# Shaping a nanobody against a LuxR family regulator

The target is a LuxR family transcriptional regulator from a betaproteobacterium, possibly just one domain of it. The site is a largely helical surface where hydrophobic side chains lie beside acidic ones. Every structure and outcome here is a computed prediction, with no assay behind it.

Target sequence: MLRRRPQPEAHRRSRRASETETLNAFAATRGLTPAEMGVLTLLLDGKTPKEIAATRGVAISTVRTQLKRLFAKTGTRRQADLVRWALGGS

Starting nanobody: QVQLVESGGGLVQAGDSLRLSCAASGRSFGLYTMGWFRQAPGKERERVASIGGFSGITDYADSVKGRFTISRDNAKRTLYLQMNTLKPEDTAVYYCAAKNYFGNEYWGQGTQVTVSS

Backbone model:
């Protein structure tokens, strides 16, 4: 994402709904699949990989594979870094 | 940080409905998992319902399933608890809470709900 000069009006307007919209925009630029996005949103809500697997009805190995794909697509190596990436410091 | 203010509590009769609201101020409302907790006199605080900030997934205590509905309106920065078929055992101070991924927790001051028979 090209970091352009802050958009004061966009920042003010987006504060109410922008966290989810900002995340969706970042996800689109990195080509996250719906499954990977599902894993990411549950991570951001504080779920562990085991809880994510239970919530989504899949094996934990599936969630761990999806996490590895998230790391690759976002350029992160650890879950905490992925979360910080997703929160954008916005 | 987030500041939370509950409203909508009061005295009602068993079988009535009541809707609690929690207005949030501050940054990053959509990033928080939010919930309602309650504490009756002499009891420990218990979770009533929660809703994920990003996932939108809800969860309920067994004692309120089918009667209570949690929801949120991110545009209005407001969390709701619709309480139907109220019972005297639902009498408590109800608290709104928000928690982010890093474990920071924020609490409202509570609103009293009293259900008479």
């Amino acid at each position: 994402m090209l970091r352009r000069r802050p958009q004061p009006e966009a920042h003010r307007r987006s504060r109410r709904a922008s966290e989810t919209e900002t995340l969706n925009a970042f996800a689109a630029t990195r080509g996250l699949t719906p499954a990977e996005m599902g894993v990411l949103t549950l991570l951001l809500d504080g779920k562990t990989p085991k809880e994510i697997a239970a919530t989504r009805g899949v094996a934990i190995s599936t969630v761990r594979t999806q996490l590895k794909r998230l790391f690759a697509k976002t350029g992160t190596r650890r879950q905490a870094d992925l979360v910080r990436w997703a929160l954008g410091g916005s | 940080q987030v500041q939370l203010v509950e409203s909508g509590g009061g005295l009602v009769q068993a079988g009535d409905s009541l809707r609690l609201s929690c207005a949030a101020s501050g940054r990053s409302f959509g990033l928080y998992t939010m919930g309602w907790f309650r504490q009756a006199p002499g009891k420990e605080r218990e979770r009533v319902a929660s809703i994920g900030g990003f996932s939108g997934i809800t969860d309920y205590a067994d004692s309120v399933k089918g009667r209570f509905t949690i929801s949120r309106d991110n545009a209005k920065r407001t969390l709701y608890l619709q309480m139907n078929t109220l019972k005297p055992e639902d009498t408590a101070v109800y608290y709104c809470a928000a928690k982010n991924y890093f474990g920071n927790e924020y609490w409202g001051q509570g609103t009293q709900v009293t259900v008479s028979s």

Numbering runs sequentially along each chain, without an antibody scheme. Initially, the binder's CDR2 puts Phe54 against target Leu23, Thr41, Leu44 and Leu87, while Gly53, Phe54 and Ser55 hydrogen-bond to target Asp45. Binder Ser55 and Ile57 rest on target Leu42. From CDR1, Leu31 meets target Glu19 and Leu87, and Thr33 bonds to the Asp45 backbone. From CDR3, Tyr101 touches target Val83. Each round changes the best design so far, the incumbent.

## CDR2 around the target's Asp45

Round 1 tests leucine in place of Phe54, threonine in place of Ser55 and leucine in place of Tyr101, and the predicted effect on binding is unfavorable. No reliable pose emerges. Losing two aromatic rings may leave hydrophobic surface uncovered, but the three changes cannot be separated.

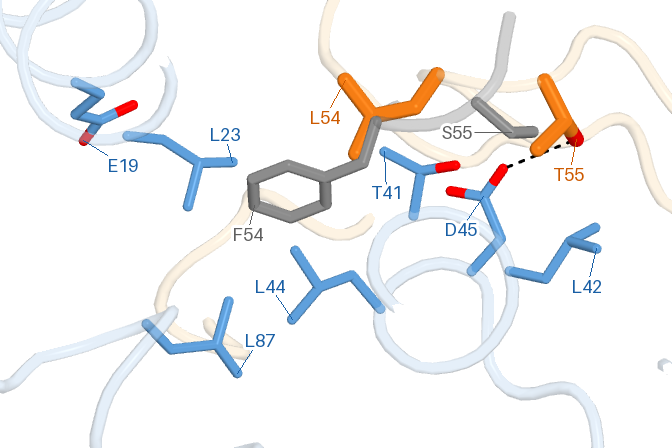
Leu54 and Thr55 of the binder near target Leu23, Leu44 and Asp45, with old side chains gray, new ones orange and target residues blue. Dashes in these pictures mark polar contacts in a single prediction; the discussion ignores those that don't recur across predictions.

Round 2 tries glycine in place of Ser55, and the computed verdict is a loss. The variant finds no convincing placement. Serine bonds to target Asp45 through both backbone and hydroxyl, so glycine probably costs an anchor while loosening the loop.

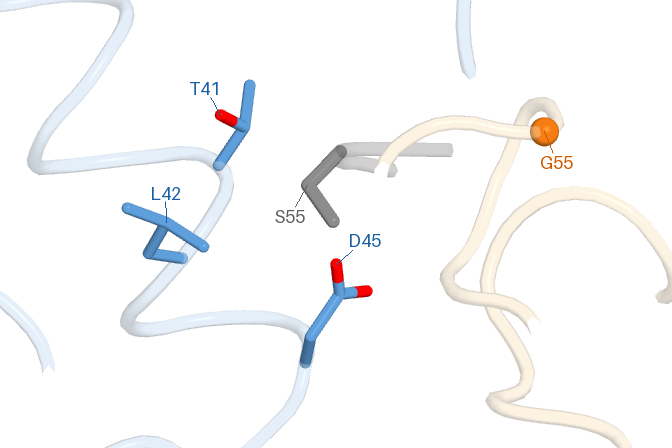
Gly55, overlaid on the earlier pose, beside target Thr41, Leu42 and Asp45.

With tyrosine in place of Phe54, asparagine in place of Ser55 and arginine in place of Ile57, round 3 may well bind less avidly, by prediction. Its pose is uncertain. All three bring extra polarity to positions that touch target leucines, a plausible shared cost.

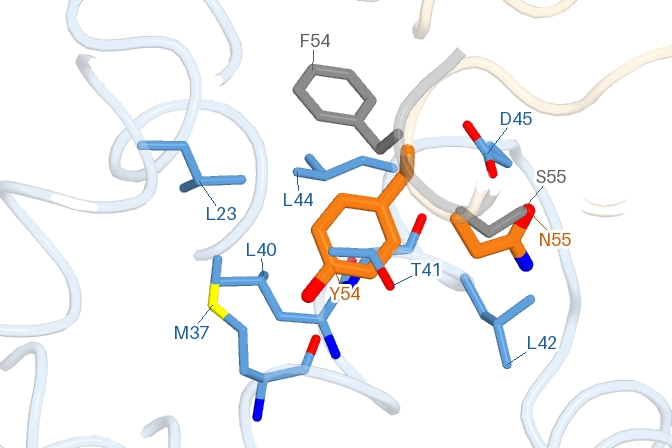
Tyr54 and Asn55, overlaid on the earlier pose, near target Leu23, Leu42 and Asp45.

In round 4, introducing phenylalanine in place of Ile57 increases predicted affinity. The pose shifts, and position 57 trades target Leu42 for target Thr55. The longer, flat side chain apparently finds a better resting place. This design becomes the incumbent.

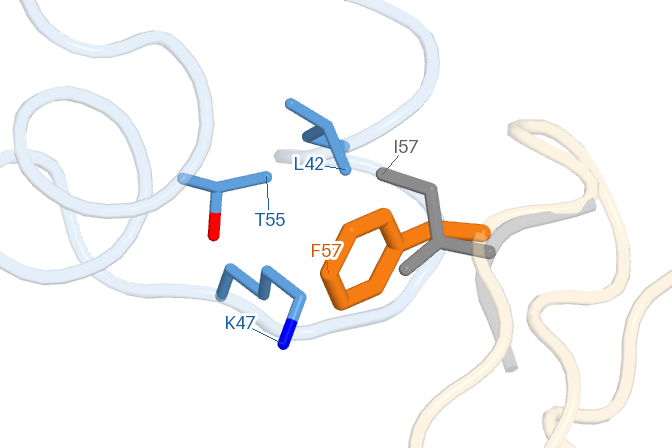
Phenylalanine in place of Ile57, with target Leu42, Lys47 and Thr55.

Round 5 combines proline in place of both Gly52 and Gly53 with methionine in place of Phe54, which seems strongly unfavorable to modelled binding. No dependable complex forms. Proline restricts the backbone and lacks the amide hydrogen Gly53 can offer target Asp45, though losing the ring at 54 could also matter.

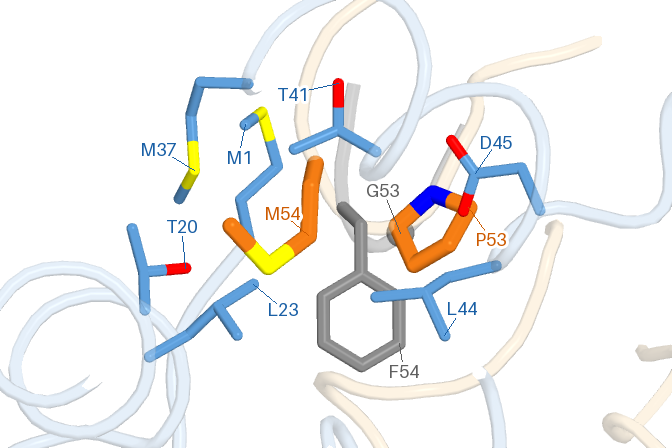
Pro53 and Met54, overlaid on the earlier pose, near target Leu23, Leu44 and Asp45.

## The neighboring loops and the hydrophobic patch

With threonine in place of Ser28, serine in place of Gly56 and arginine in place of Tyr101, round 6 likely ranks far below the incumbent in predicted binding. Docking is unresolved. Ser28 has no lasting contact and Gly56 only grazes target Asp45, whereas Tyr101 covers target Val83 and bonds to Gln79. That makes arginine a suspect, though an unproven one.

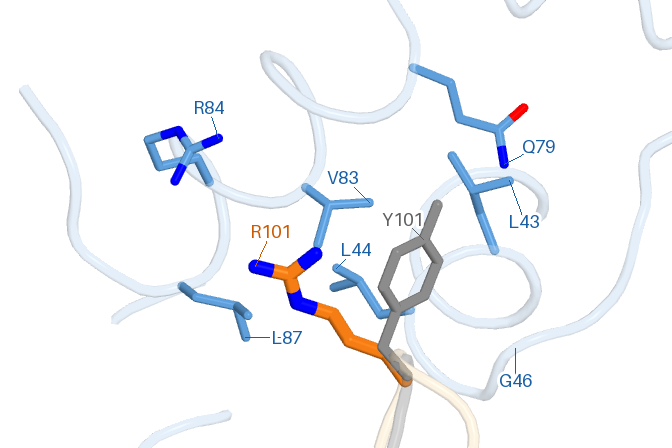
Arg101, overlaid on the earlier pose, near target Gln79, Val83 and Arg84.

Round 7 tests tyrosine in place of Phe29, glutamate in place of Gly30 and aspartate in place of Gly52, and the computed call is strongly unfavorable. There is no trustworthy pose to inspect. Positions 29 and 30 make no stable contact in the incumbent, but Gly52 brushes target Asp45, which might repel another carboxylate.

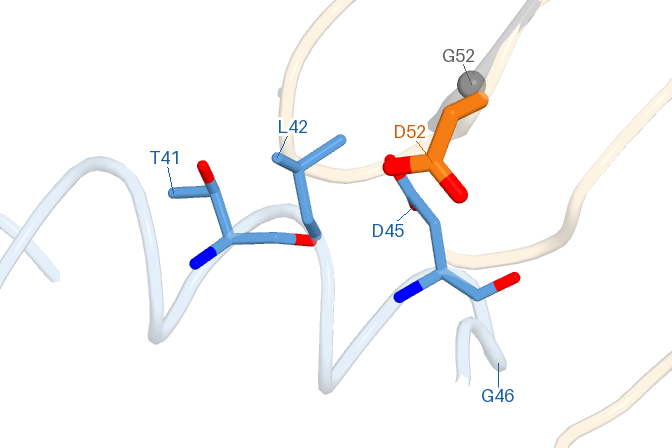
Asp52, overlaid on the earlier pose, beside target Asp45 and Gly46.

Round 8 puts tryptophan in place of Phe54, and the predicted verdict is a gain. The indole keeps target Leu23, Thr41, Leu44 and Leu87 and reaches Glu19; packing against Asp45 drops out, but the backbone bond survives. A broader ring seems to fill this patch better, and Trp54 is carried forward.

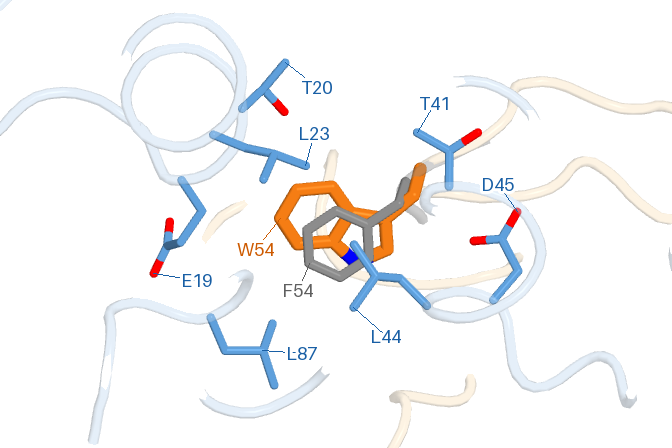
Tryptophan in place of Phe54, among target Glu19, Leu23, Leu44 and Leu87.

With glutamine in place of Leu31, alanine in place of Gly53 and glycine in place of Ser55, round 9 may well bind far less avidly in the model. Its orientation is unsettled. Gly55, already costly alone, again removes a hydroxyl from beside target Asp45, leaving the other two changes hard to judge.

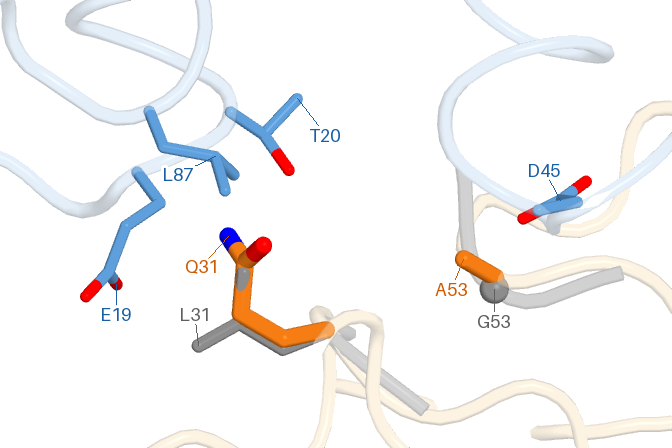
Gln31 and Ala53, overlaid on the earlier pose, near target Glu19, Asp45 and Leu87.

In round 10, introducing arginine in place of Gly30 decreases predicted affinity. Yet this previously idle position now touches and hydrogen-bonds to target Thr20, and Trp54 regains its packing against Asp45. The contacts do not explain the loss.

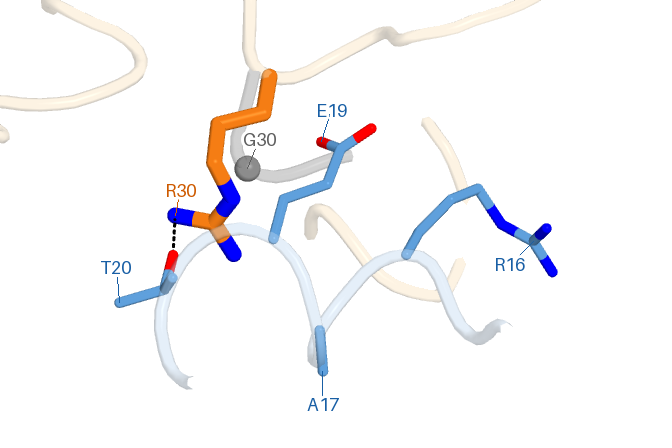
Arginine in place of Gly30, near target Arg16, Glu19 and Thr20.

Threonine in place of Ser55, alone in round 11, seems unfavorable to computed binding. It keeps serine's contacts with target Thr41, Leu42 and Asp45, while Trp54 adds Asp45 and binder Phe102 adds target Val83. No lost contact accounts for this; perhaps the branched side chain strains the turn.

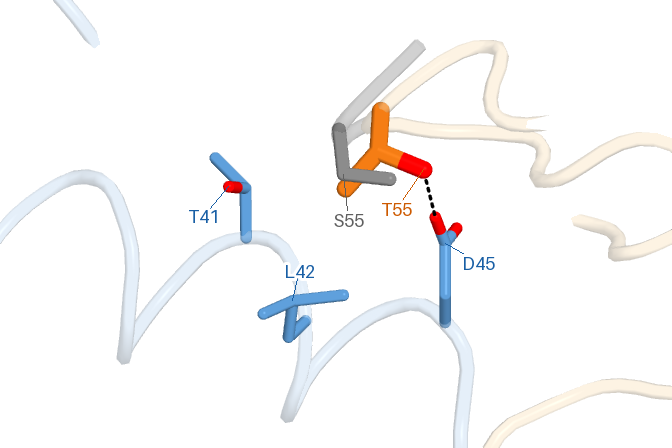
Threonine in place of Ser55, beside target Thr41, Leu42 and Asp45.

## CDR1 and the target's Glu19

With arginine in place of Leu31, serine in place of Thr33 and alanine in place of Gly53, round 12 likely ranks above the incumbent in predicted binding. Leucine simply leans on target Glu19; arginine adds a salt bridge to it, touches Leu87 and bonds to that residue's backbone. Ser33 grazes target Asp45 as threonine did, Ala53 preserves the backbone bond, and Trp54 again packs against Asp45. All three changes are kept.

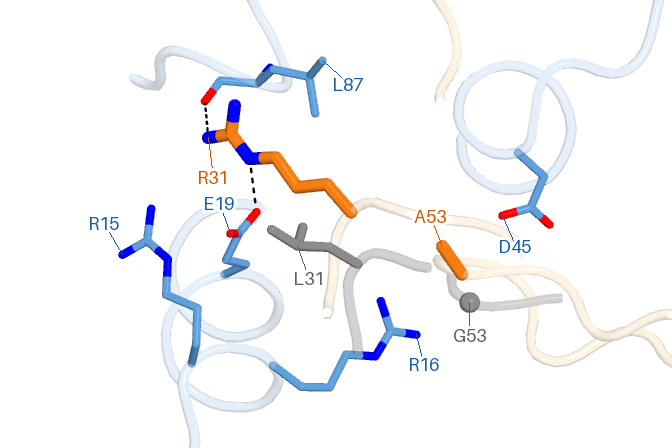
Arg31 and Ala53, with target Glu19, Asp45 and Leu87.

Round 13 restores leucine in place of Arg31, and the computed call is strongly unfavorable. Only packing against target Glu19 remains at this position, while Trp54 loses its packing against Asp45 and Phe102 leaves target Leu87. This isolates arginine's value: its length and charge appear to tie Glu19 and Leu87 together and steady neighboring contacts.

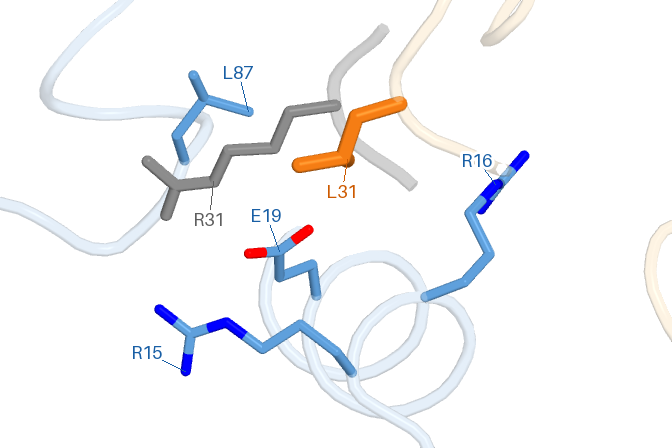
Leucine in place of Arg31, near target Glu19 and Leu87.

## The rim and the core together

Round 14 brings lysine in place of Ser28 and tyrosine in place of both Phe57 and Phe102, and the predicted verdict is a gain. Tyr57 keeps target Thr55 and adds Lys47. Tyr102 stays on target Leu87, and Lys28, like serine, only skims Glu19, though its charge may suit that acid. The three enter the incumbent together, with credit unassigned.

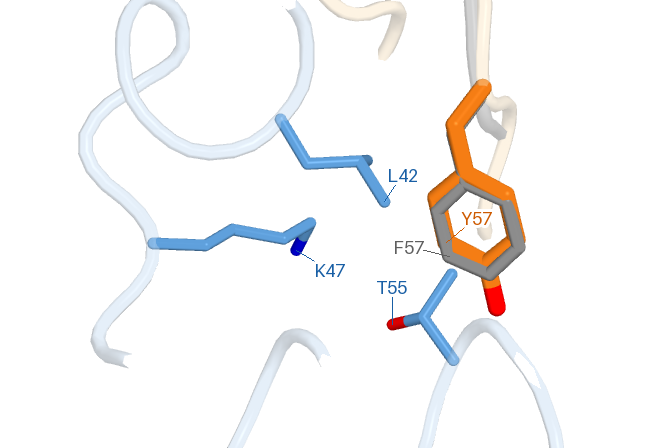
Tyrosine in place of Phe57, near target Leu42, Lys47 and Thr55.

With threonine in place of Ser55 in this newer background, round 15 may well bind far less avidly, as modelled. The bonds to target Asp45 persist, but the pose moves and position 55 leaves Leu42. Arg31 loses its packing on Glu19 and its bond to Leu87, and Tyr101 leaves target Leu44. New contacts from Gly30 and Trp54 to target Arg16, and from Ser33 to the Asp45 backbone, evidently fail to compensate. Again, the extra methyl seems poorly accommodated.

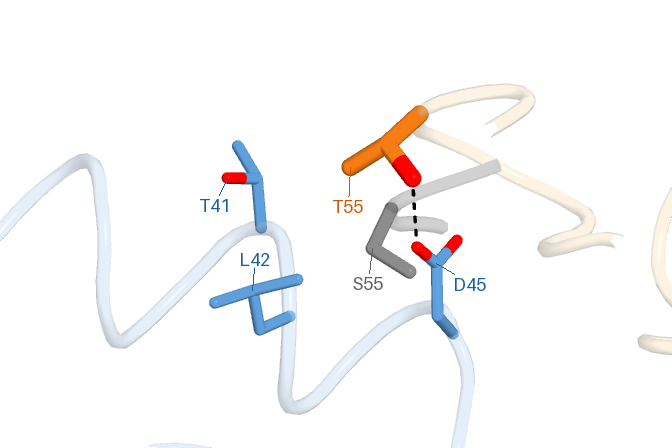
Threonine in place of Ser55, with target Thr41, Leu42 and Asp45.

In round 16, introducing glutamine in place of Ser33, arginine in place of Trp54 and glutamine in place of Tyr101 sharply decreases predicted affinity. No credible pose remains. Ser33 hardly meets the target, but both rings cover the hydrophobic surface around target Leu44, which flexible polar side chains probably fit poorly.

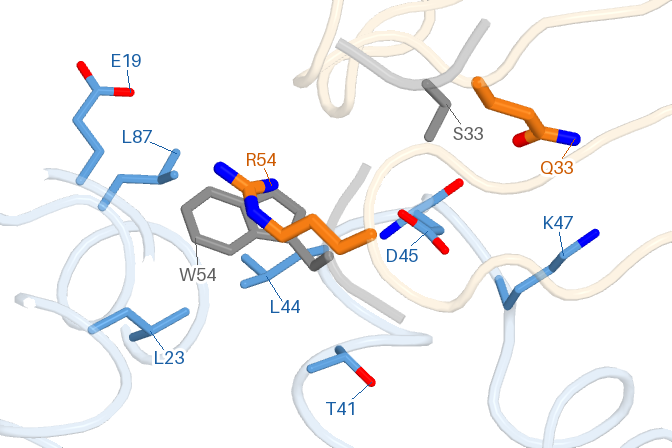
Arg54 and Gln33, near target Leu23, Leu44, Asp45 and Leu87.

Round 17, with asparagine in place of Arg31, aspartate in place of Ser55 and histidine in place of Tyr102, seems strongly unfavorable to modelled binding. The complex is poorly defined. Asparagine cannot salt-bridge to target Glu19, aspartate sets a like charge beside Asp45, and histidine offers Leu87 a smaller ring; any could contribute.

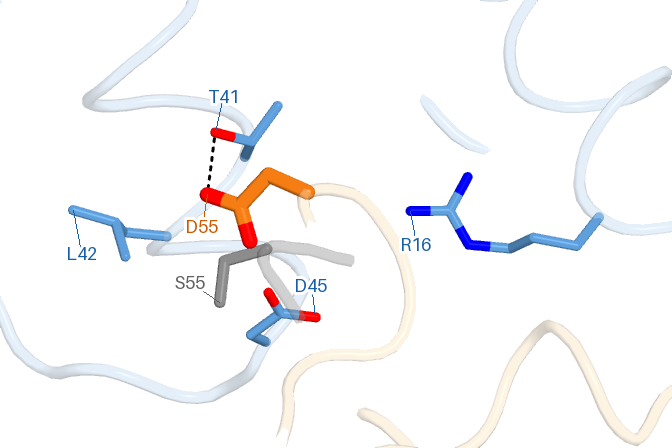
Aspartate in place of Ser55, near target Thr41, Leu42 and Asp45.

With phenylalanine in place of Tyr57, round 18 likely ranks alongside the incumbent in predicted binding. The ring keeps target Thr55 and gives up Lys47 at no clear cost, suggesting that round 14's gain owes more to Lys28, Tyr102 or both. Tyr57 stays.

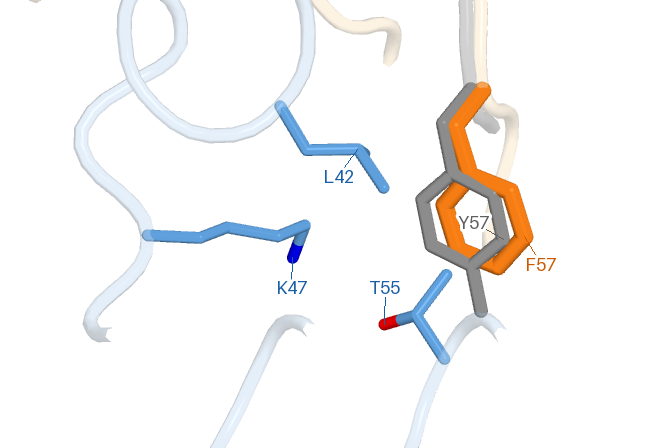
Phenylalanine in place of Tyr57, near target Lys47 and Thr55.

## What the target asks of a binder

The best design is that of round 14, predicted to bind far better than the start, with a confidently modelled interface.

Final nanobody: QVQLVESGGGLVQAGDSLRLSCAASGRKFGRYSMGWFRQAPGKERERVASIGAWSGYTDYADSVKGRFTISRDNAKRTLYLQMNTLKPEDTAVYYCAAKNYYGNEYWGQGTQVTVSS

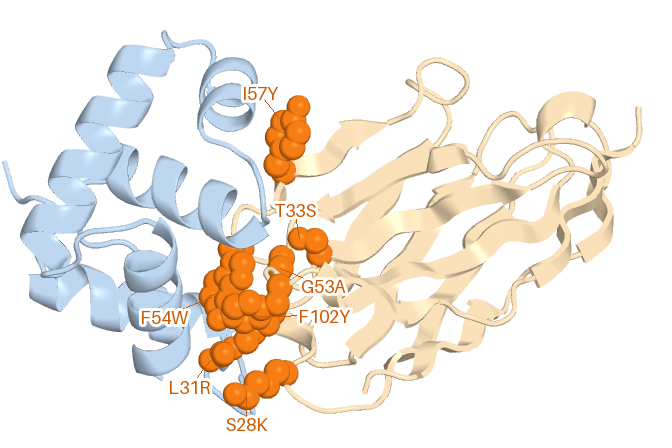
The final complex, target pale blue and binder pale orange, with side chains that differ from the start as orange spheres.

The predictions favor a broad aromatic at binder position 54, with tryptophan the best tried, over target Leu23, Leu44 and Leu87. They favor serine at 55, joining the backbone of 53 and 54 in holding target Asp45, and arginine at 31, pairing with target Glu19 and bonding to Leu87 and Ser90. Either phenylalanine or tyrosine at 57 serves against target Thr55. Tyr101 covers target Leu44, Gly46 and Val83 and bonds to Gln79, while Tyr102 rests on Leu87, although neither is tested alone.

The predictions disfavor glycine or threonine at 55, leucine in place of Arg31, and arginine at 30, despite its added contacts. On weaker evidence, from combined changes, they also argue against prolines or acids near target Asp45 and against giving up the rings at 54 and 101.